Designing a nanobody against acylphosphatase, swap by swap

The target is a bacterial acylphosphatase, and the binder is a nanobody; both are numbered straight along the chain shown.

Target sequence: MNQTNIIGVKVLILGKVQGVGYRQWTVRKARELGLKGWVRNLSNGHVEATFEGEKNIIEQMIKSCHTGPSNARVTEVIVKTKTPDFLEGFEIKFDG

Starting nanobody: EVQLVESGGGLVQAGGFLRLSCELRGSISDSDAVAWFRQAPGKEREFVAGMLLTTLYAEFVKGRFTISRDNAKSTVYLQMSSLKPEDTAIYFCARSEEFGRNMQGSPGIYWGRGTQVTVSS

Computed backbone of the complex, before any changes:
Amino acid sequence: MNQTNIIGVKVLILGKVQGVGYRQWTVRKARELGLKGWVRNLSNGHVEATFEGEKNIIEQMIKSCHTGPSNARVTEVIVKTKTPDFLEGFEIKFDG
Amino acid sequence: EVQLVESGGGLVQAGGFLRLSCELRGSISDSDAVAWFRQAPGKEREFVAGMLLTTLYAEFVKGRFTISRDNAKSTVYLQMSSLKPEDTAIYFCARSEEFGRNMQGSPGIYWGRGTQVTVSS
Repeated sequence: MNQTNIIGVKVLILGKVQGVGYRQWTVRKARELGLKGWVRNLSNGHVEATFEGEKNIIEQMIKSCHTGPSNARVTEVIVKTKTPDFLEGFEIKFDG
Repeated sequence: EVQLVESGGGLVQAGGFLRLSCELRGSISDSDAVAWFRQAPGKEREFVAGMLLTTLYAEFVKGRFTISRDNAKSTVYLQMSSLKPEDTAIYFCARSEEFGRNMQGSPGIYWGRGTQVTVSS
């Protein structure tokens, strides 16, 4: 079975992004794309996520994060690469 | 210590073009965010273009500039066209682990010394 090159990213989403369905949207979109990872709210008002998957798919997810769900107003998406943890699914984590 | 050296600046007429280069000491990889910023006299340094997995451009660029990278040569480029007098500034190359429009505030950001671009009317 051929192995896919899996990379990871941590993403911080700034703006009016809590209380607008962002986390639920993120789970739906990441699962549609076959990405693994998690998403959570932070106490400072940001949304934090990790995504693991193929580079091209992660690029698509990052572009989508700049828009988010219709009620979000995203002002910035900060991206950093990370070593994948090889997670099994995509879930909402408790707030940090 | 990581060093970045910009080149390719100079004096150019409005409507003209320049290609800026930034040579980074040491190896770079797809894990390195790279960007160009600019600073006109009396103004704050402002984001021009940057890339990690995706590419971002400041609104004022309006398709006139293109950022690119060659990791094998440890080099970042800014191809500038349709230059305007308001593009006159010192242009800085930057490297960071974090990427976004406000990466100038990121801890661990590294800056070059800058290269002057002057656009005459």

Every structure and outcome below was computed, not measured, so any of the predicted binding effects could be wrong.

The first round brought two swaps in CDR2, L52Q and T54I. Together they are predicted to be advantageous, a plain gain over the start. In the starting model, L52 packed against the target's V79 and T81, while T54 sat over E59, I62 and K63 on a helix. I54 kept all three of those neighbours, and Q52 made only light contact with the strand residues V79, K80 and T81. A likely reason is that isoleucine offers I62 more greasy surface than threonine does, though the pair was never split. Both swaps were carried forward, making this design the incumbent.

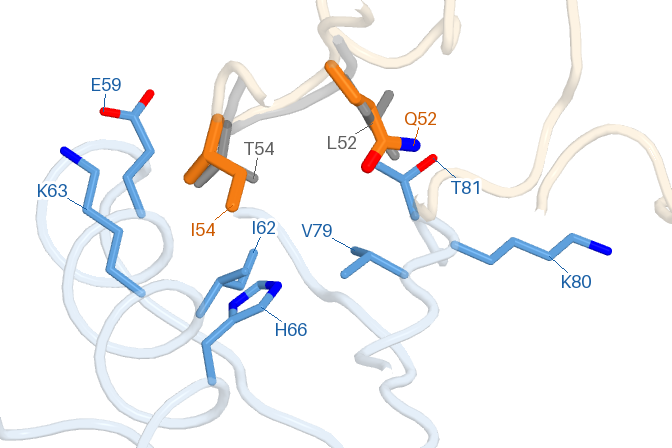
Close-up of T54I and L52Q near the target's E59, I62, K63, H66, V79, K80 and T81, with the old side chains in gray, the new ones in orange and the target in blue. The close-ups each come from a single predicted structure, whose polar contacts are dashed; the description keeps to bonds found in a majority of the models.

Next came two swaps in CDR3, E98K and N102Y. The prediction is that they are badly damaging, and the incumbent stayed. E98 had been lying against the target's I78 and K80, and N102 had been hydrogen bonding to E76 through both its side chain and its backbone. With both changed, the model no longer settled on a reliable way of docking. Charge offers a plausible reason: K98 puts a positive group where the target already has the positive K80. How much N102Y added can't be told from this pair.

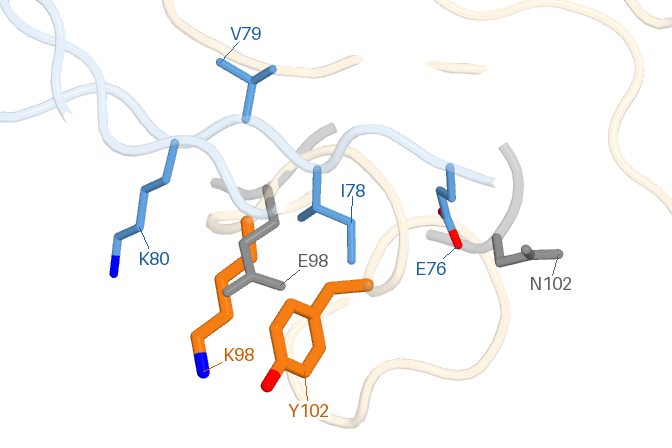
Close-up of E98K and N102Y, laid onto the earlier design's pose, near the target's E76, I78, V79 and K80.

Q52L and E97D made up the third round, the first of them restoring the leucine of the starting design. The modelled interface deteriorated severely, so neither was kept. In the incumbent, Q52 only grazed V79, K80 and T81, while E97 formed a salt bridge with the target's K80. The variant gave no dependable placement on the target. Aspartate keeps the negative charge of glutamate on a shorter side chain, which may have weakened the reach to K80, but the leucine at 52 could equally be involved.

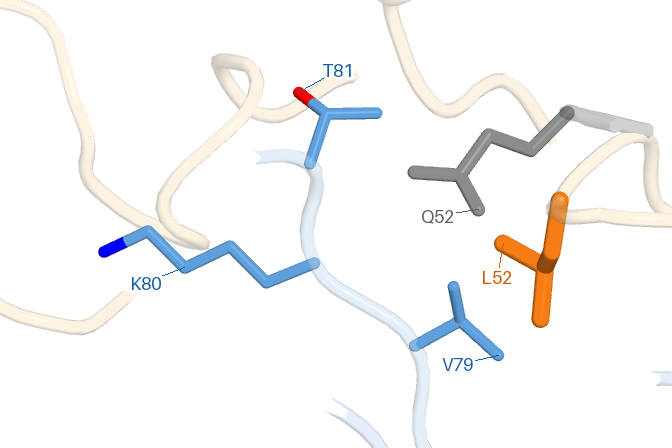
Close-up of Q52L, laid onto the earlier design's pose, near the target's V79, K80 and T81.

Round four swapped V34I in CDR1 and G105H in CDR3. This pair is predicted to be advantageous, again by a plain margin, and it became part of the new incumbent. Neither position steadily touches the target, before or after. The one recorded gain was elsewhere: the side chain of Q52 now hydrogen bonded to the backbone of the target's V79. An indirect effect, passed through the nanobody's own packing, is possible, but the contacts do not show how it would work or which swap mattered.

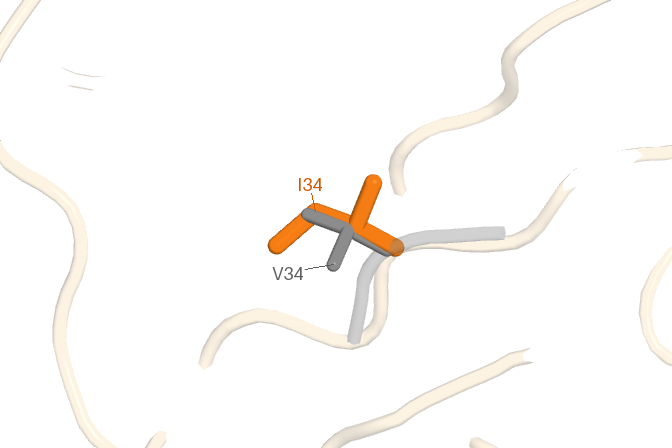
Close-up of V34I, with no target residue near enough to be drawn.

With those four changes in place, the fifth round tried I54Q and E98S. They are predicted to be strongly damaging together. Q54 kept its packing on I62 and even gained hydrogen bonds to H66 and to the backbone of V77, but it lost E59 and K63. S98 was left with only faint contact where E98 had packed on I78 and K80, and Q52 lost its bond to V79. Serine is small and uncharged, so it probably gives K80 much less to hold; the new polar contacts at 54 did not make up the difference. The incumbent stood.

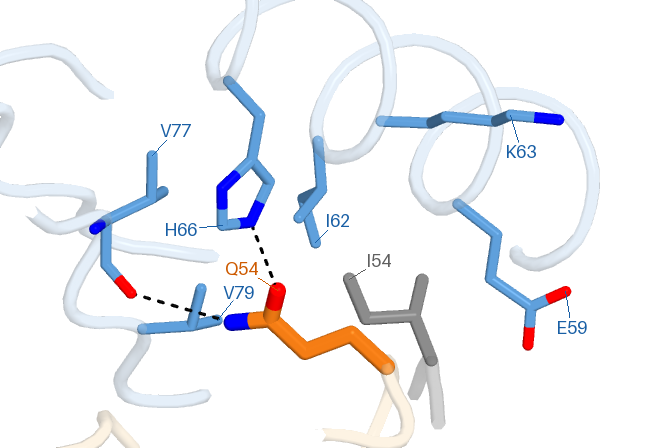
Close-up of I54Q near the target's E59, I62, K63, H66, V77 and V79.

S31D in CDR1 was then paired with L56Y in CDR2. The computed outcome was far worse than the incumbent, and both were dropped. These were edge positions: S31 lightly touched the target's T81, and L56 lightly touched H66. Even so, the variant lost any trustworthy docked arrangement. The swaps bring a negative charge and a bulky aromatic ring to places that held neither, and one or both may fit poorly. With so little contact beforehand, the model doesn't say more.

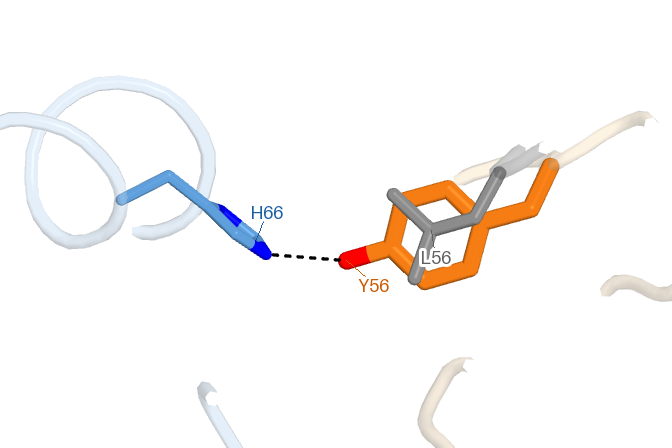
Close-up of L56Y near the target's H66.

The seventh round joined S31R to I54A. The modelled interface deteriorated by a wide margin, leaving the incumbent in place. R31 still only brushed T81, so its longer, charged side chain earned no clear new contact. A54 kept a trace of I62 and lost its packing on E59 and K63, as would be expected of a much smaller side chain. L56 did gain packing on H66, but the Q52 bond to V79, the E97 salt bridge with K80 and the packing of E98 on I78 all disappeared.

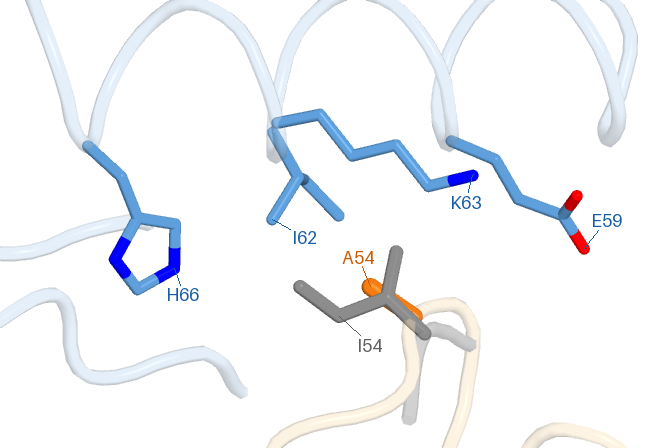
Close-up of I54A near the target's E59, I62, K63 and H66.

S31D returned in round eight, this time beside N102D. The pair is predicted to be heavily damaging, and the incumbent was unchanged. Here D31 actually improved its local contacts, packing on T81 and hydrogen bonding to it. D102, however, kept only a slight touch on E76, where N102 had made hydrogen bonds and packed. Aspartate and glutamate are both negatively charged, so repulsion between them is a reasonable explanation for that loss. The Q52 bond to V79 was missing as well.

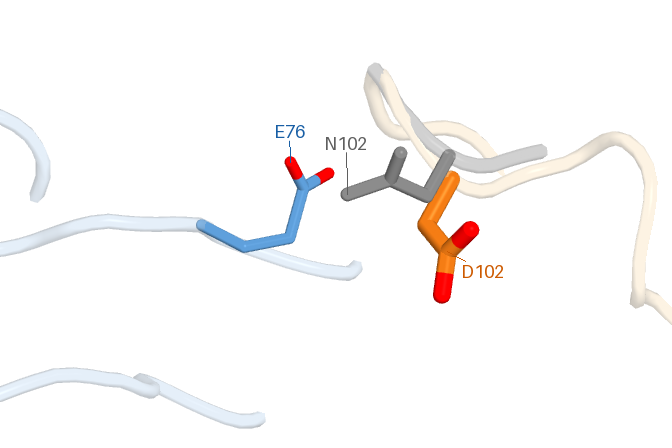
Close-up of N102D near the target's E76.

F99H and G100L, neighbours in CDR3, came next. They are predicted to be very damaging as a pair, and the incumbent held. F99 had joined the target's V79 through a hydrogen bond between the two backbones, while G100 ran close to E76 and V77. Neither contact survived in a believable pose. Leucine adds a side chain where glycine has none, which may crowd this close stretch, but the effect of histidine at 99 cannot be separated from it.

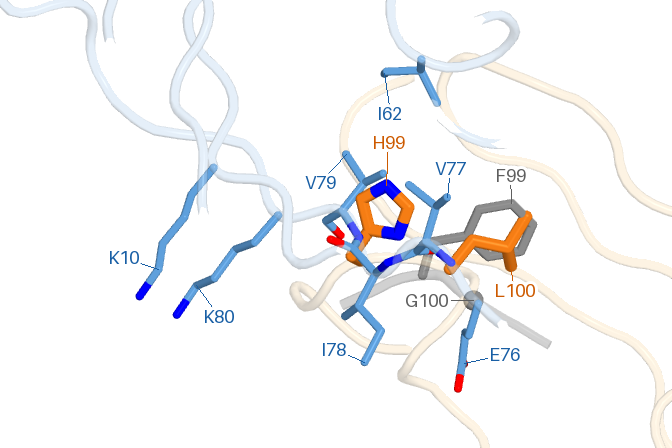
Close-up of F99H and G100L, laid onto the earlier design's pose, near the target's K10, I62, E76, V77, I78, V79 and K80.

Round ten combined Q52W with N102H. The interface is predicted to be much poorer, so both swaps were discarded. Q52 had been hydrogen bonding to the backbone of V79, and N102 had been holding E76. The model found no convincing arrangement for the variant. Tryptophan is far larger than glutamine, and its bulk may not fit against this strand; whether histidine at 102 would have been accepted alone remains unknown.

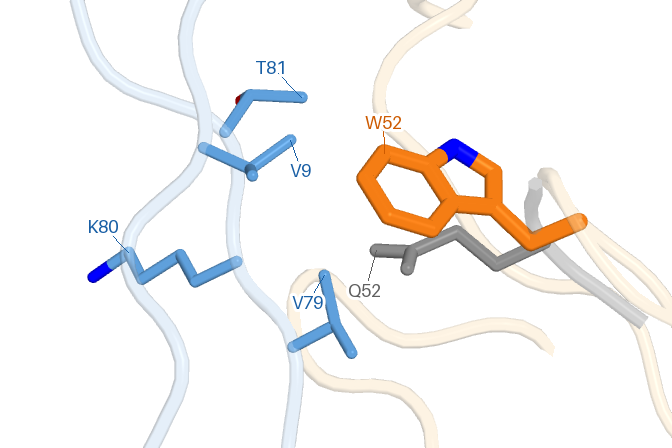
Close-up of Q52W near the target's V9, V79, K80 and T81.

The eleventh round put S31K together with N102I. Again the computed result was far worse, and the incumbent carried on. S31 had offered only a light touch on T81, but N102 had bonded to E76 through side chain and backbone alike. No steady pose emerged after the change. Isoleucine's side chain cannot hydrogen bond, so the side-chain link to E76 would be lost in any pose, a likely part of the trouble. The share due to lysine at 31 is unclear.

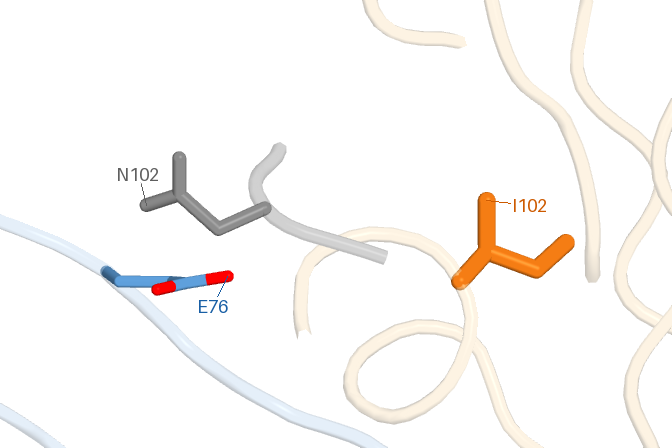
Close-up of N102I, laid onto the earlier design's pose, near the target's E76.

I54F was next, accompanied by F99L. The two are predicted to be strongly damaging, and neither was adopted. F54 stayed on I62 and picked up H66 and V79, but gave up E59 and K63. L99 preserved the backbone bond to V79, while Q52 lost its own. The larger aromatic ring at 54 seems to have shifted contacts rather than added to them. Nothing in the contacts shows what the phenylalanine side chain at 99 had been contributing.

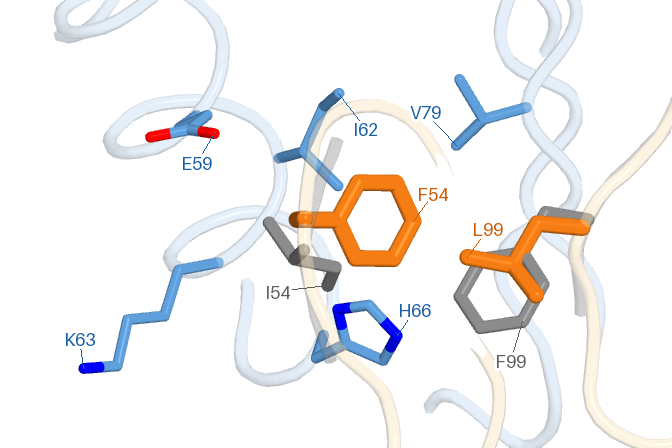
Close-up of I54F and F99L near the target's E59, I62, K63, H66 and V79.

F99L appeared once more, now with Q52L. The modelled interface deteriorated sharply, and the incumbent remained. L99 again kept its backbone bond to V79. L52 packed on T81 but could not replace the side-chain hydrogen bond that Q52 had made to the backbone of V79, since leucine has no polar group to offer. D30's packing on K55 was also lost. Polarity at 52 may therefore matter, with F99L as a second possible cause.

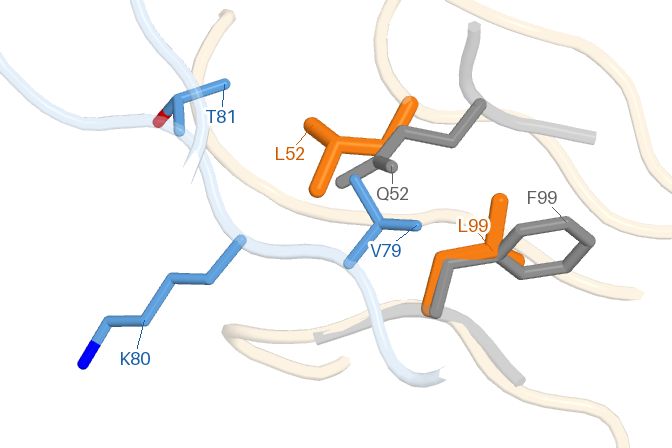
Close-up of Q52L and F99L near the target's V79, K80 and T81.

Round fourteen turned to L53F and L56E, both in CDR2. They are predicted to be greatly damaging, and the incumbent was retained. L53 had been nestled among I7, K55 and I62. F53 held I7 and I62 and reached V9, but let go of K55. E56 turned a light touch on H66 into a hydrogen bond, yet the Q52 bond to V79 vanished. The local contacts look respectable, so they do not really explain so large a drop.

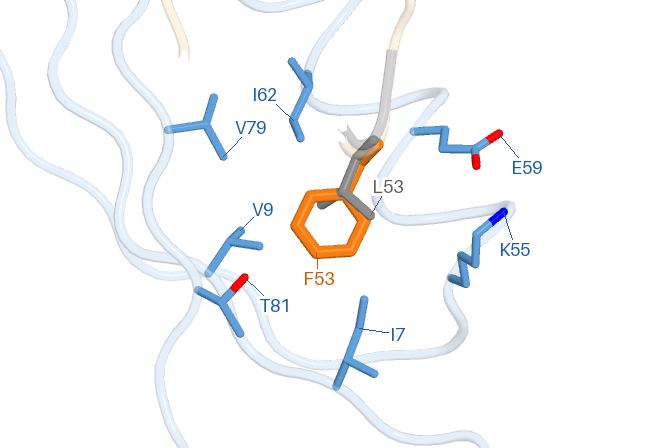
Close-up of L53F near the target's I7, V9, K55, E59, I62, V79 and T81.

G100W and R101L followed in CDR3. Predicted to be severely damaging, they were not carried forward. W100 packed widely, on K10, L12, I78, V79 and K80, and L101 formed a backbone bond with V79 in place of R101's backbone bond to E76. But the whole nanobody had moved to a different pose, so these are not simple additions to the old interface. Tryptophan's bulk in place of glycine may have forced the move.

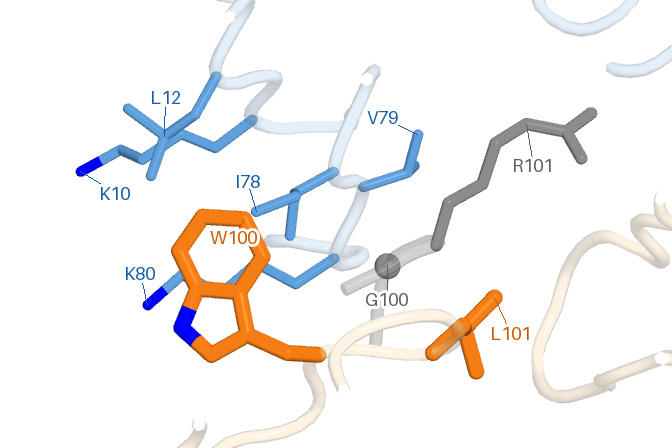
Close-up of G100W and R101L, with the old binder laid onto the new pose, near the target's K10, L12, I78, V79 and K80.

Round sixteen swapped L53D and F99I. The pair is predicted to be profoundly damaging, and the incumbent was kept. L53 had packed on I7, K55 and I62, and F99 had shared its backbone bond with V79; no reliable pose retained either. Aspartate is charged and poorly suited to lying against the greasy I7 and I62, which probably outweighed any attraction to K55. The part played by isoleucine at 99 is uncertain.

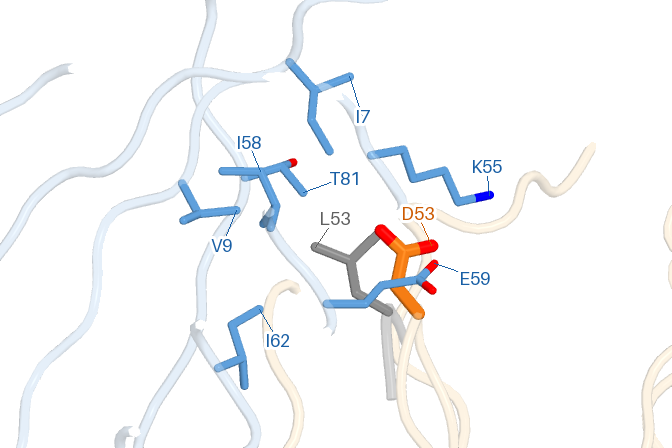
Close-up of L53D, laid onto the earlier design's pose, near the target's I7, V9, K55, I58, E59, I62 and T81.

The best design overall is therefore the one from round four, carrying V34I, L52Q, T54I and G105H. It is predicted to be far better than the start.

Final nanobody: EVQLVESGGGLVQAGGFLRLSCELRGSISDSDAIAWFRQAPGKEREFVAGMQLITLYAEFVKGRFTISRDNAKSTVYLQMSSLKPEDTAIYFCARSEEFGRNMQHSPGIYWGRGTQVTVSS

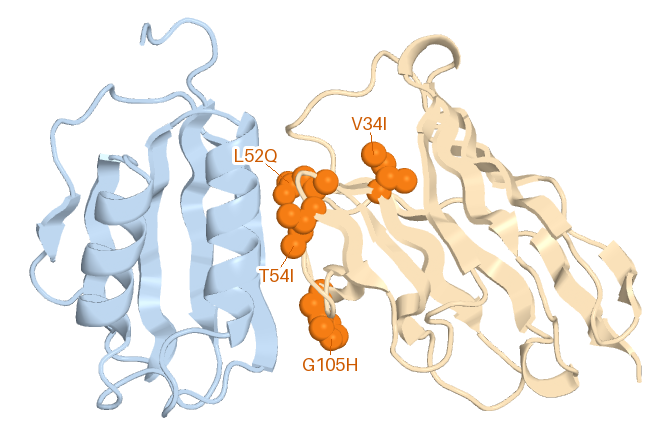
The whole final complex, with the target in pale blue, the binder in pale orange and the side chains that differ from the start as orange spheres.

What do the predictions favor against this target? In CDR2, they favor greasy, mid-sized side chains at 53 and 54, where L53 meets I7, K55 and I62, and I54 meets E59, I62 and K63. Larger, smaller and polar replacements at 54 all did badly, as did phenylalanine and aspartate at 53, though always with a partner swap. Between them, position 52 seems to suit glutamine, which can bond to the backbone of V79; leucine and tryptophan fared worse in their pairs.

The target's lysines call for negative charge. D30 pairs with K55 and E97 with K80, while E98 packs beside K80. D30 was never varied, and the evidence at 97 and 98 comes only from paired swaps, but lysine or serine at 98 looks unwise.

Further along CDR3, N102 suits E76 as a neutral side chain that can hydrogen bond. Tyrosine, aspartate, histidine and isoleucine all appeared in losing pairs. F99 is best left alone, even though its visible contact is through the backbone, and so is the small G100 beside it. R101 also bonds through its backbone, and its one replacement came with a changed pose.

Finally, the predictions advise against charge at S31 and against tyrosine or glutamate at L56, with the same doubt about partners. They also suggest looking beyond the contact surface: V34I and G105H helped as a pair without steadily touching the target. Above all, a new local contact is not enough, since several losing designs gained one while the rest of the interface slipped.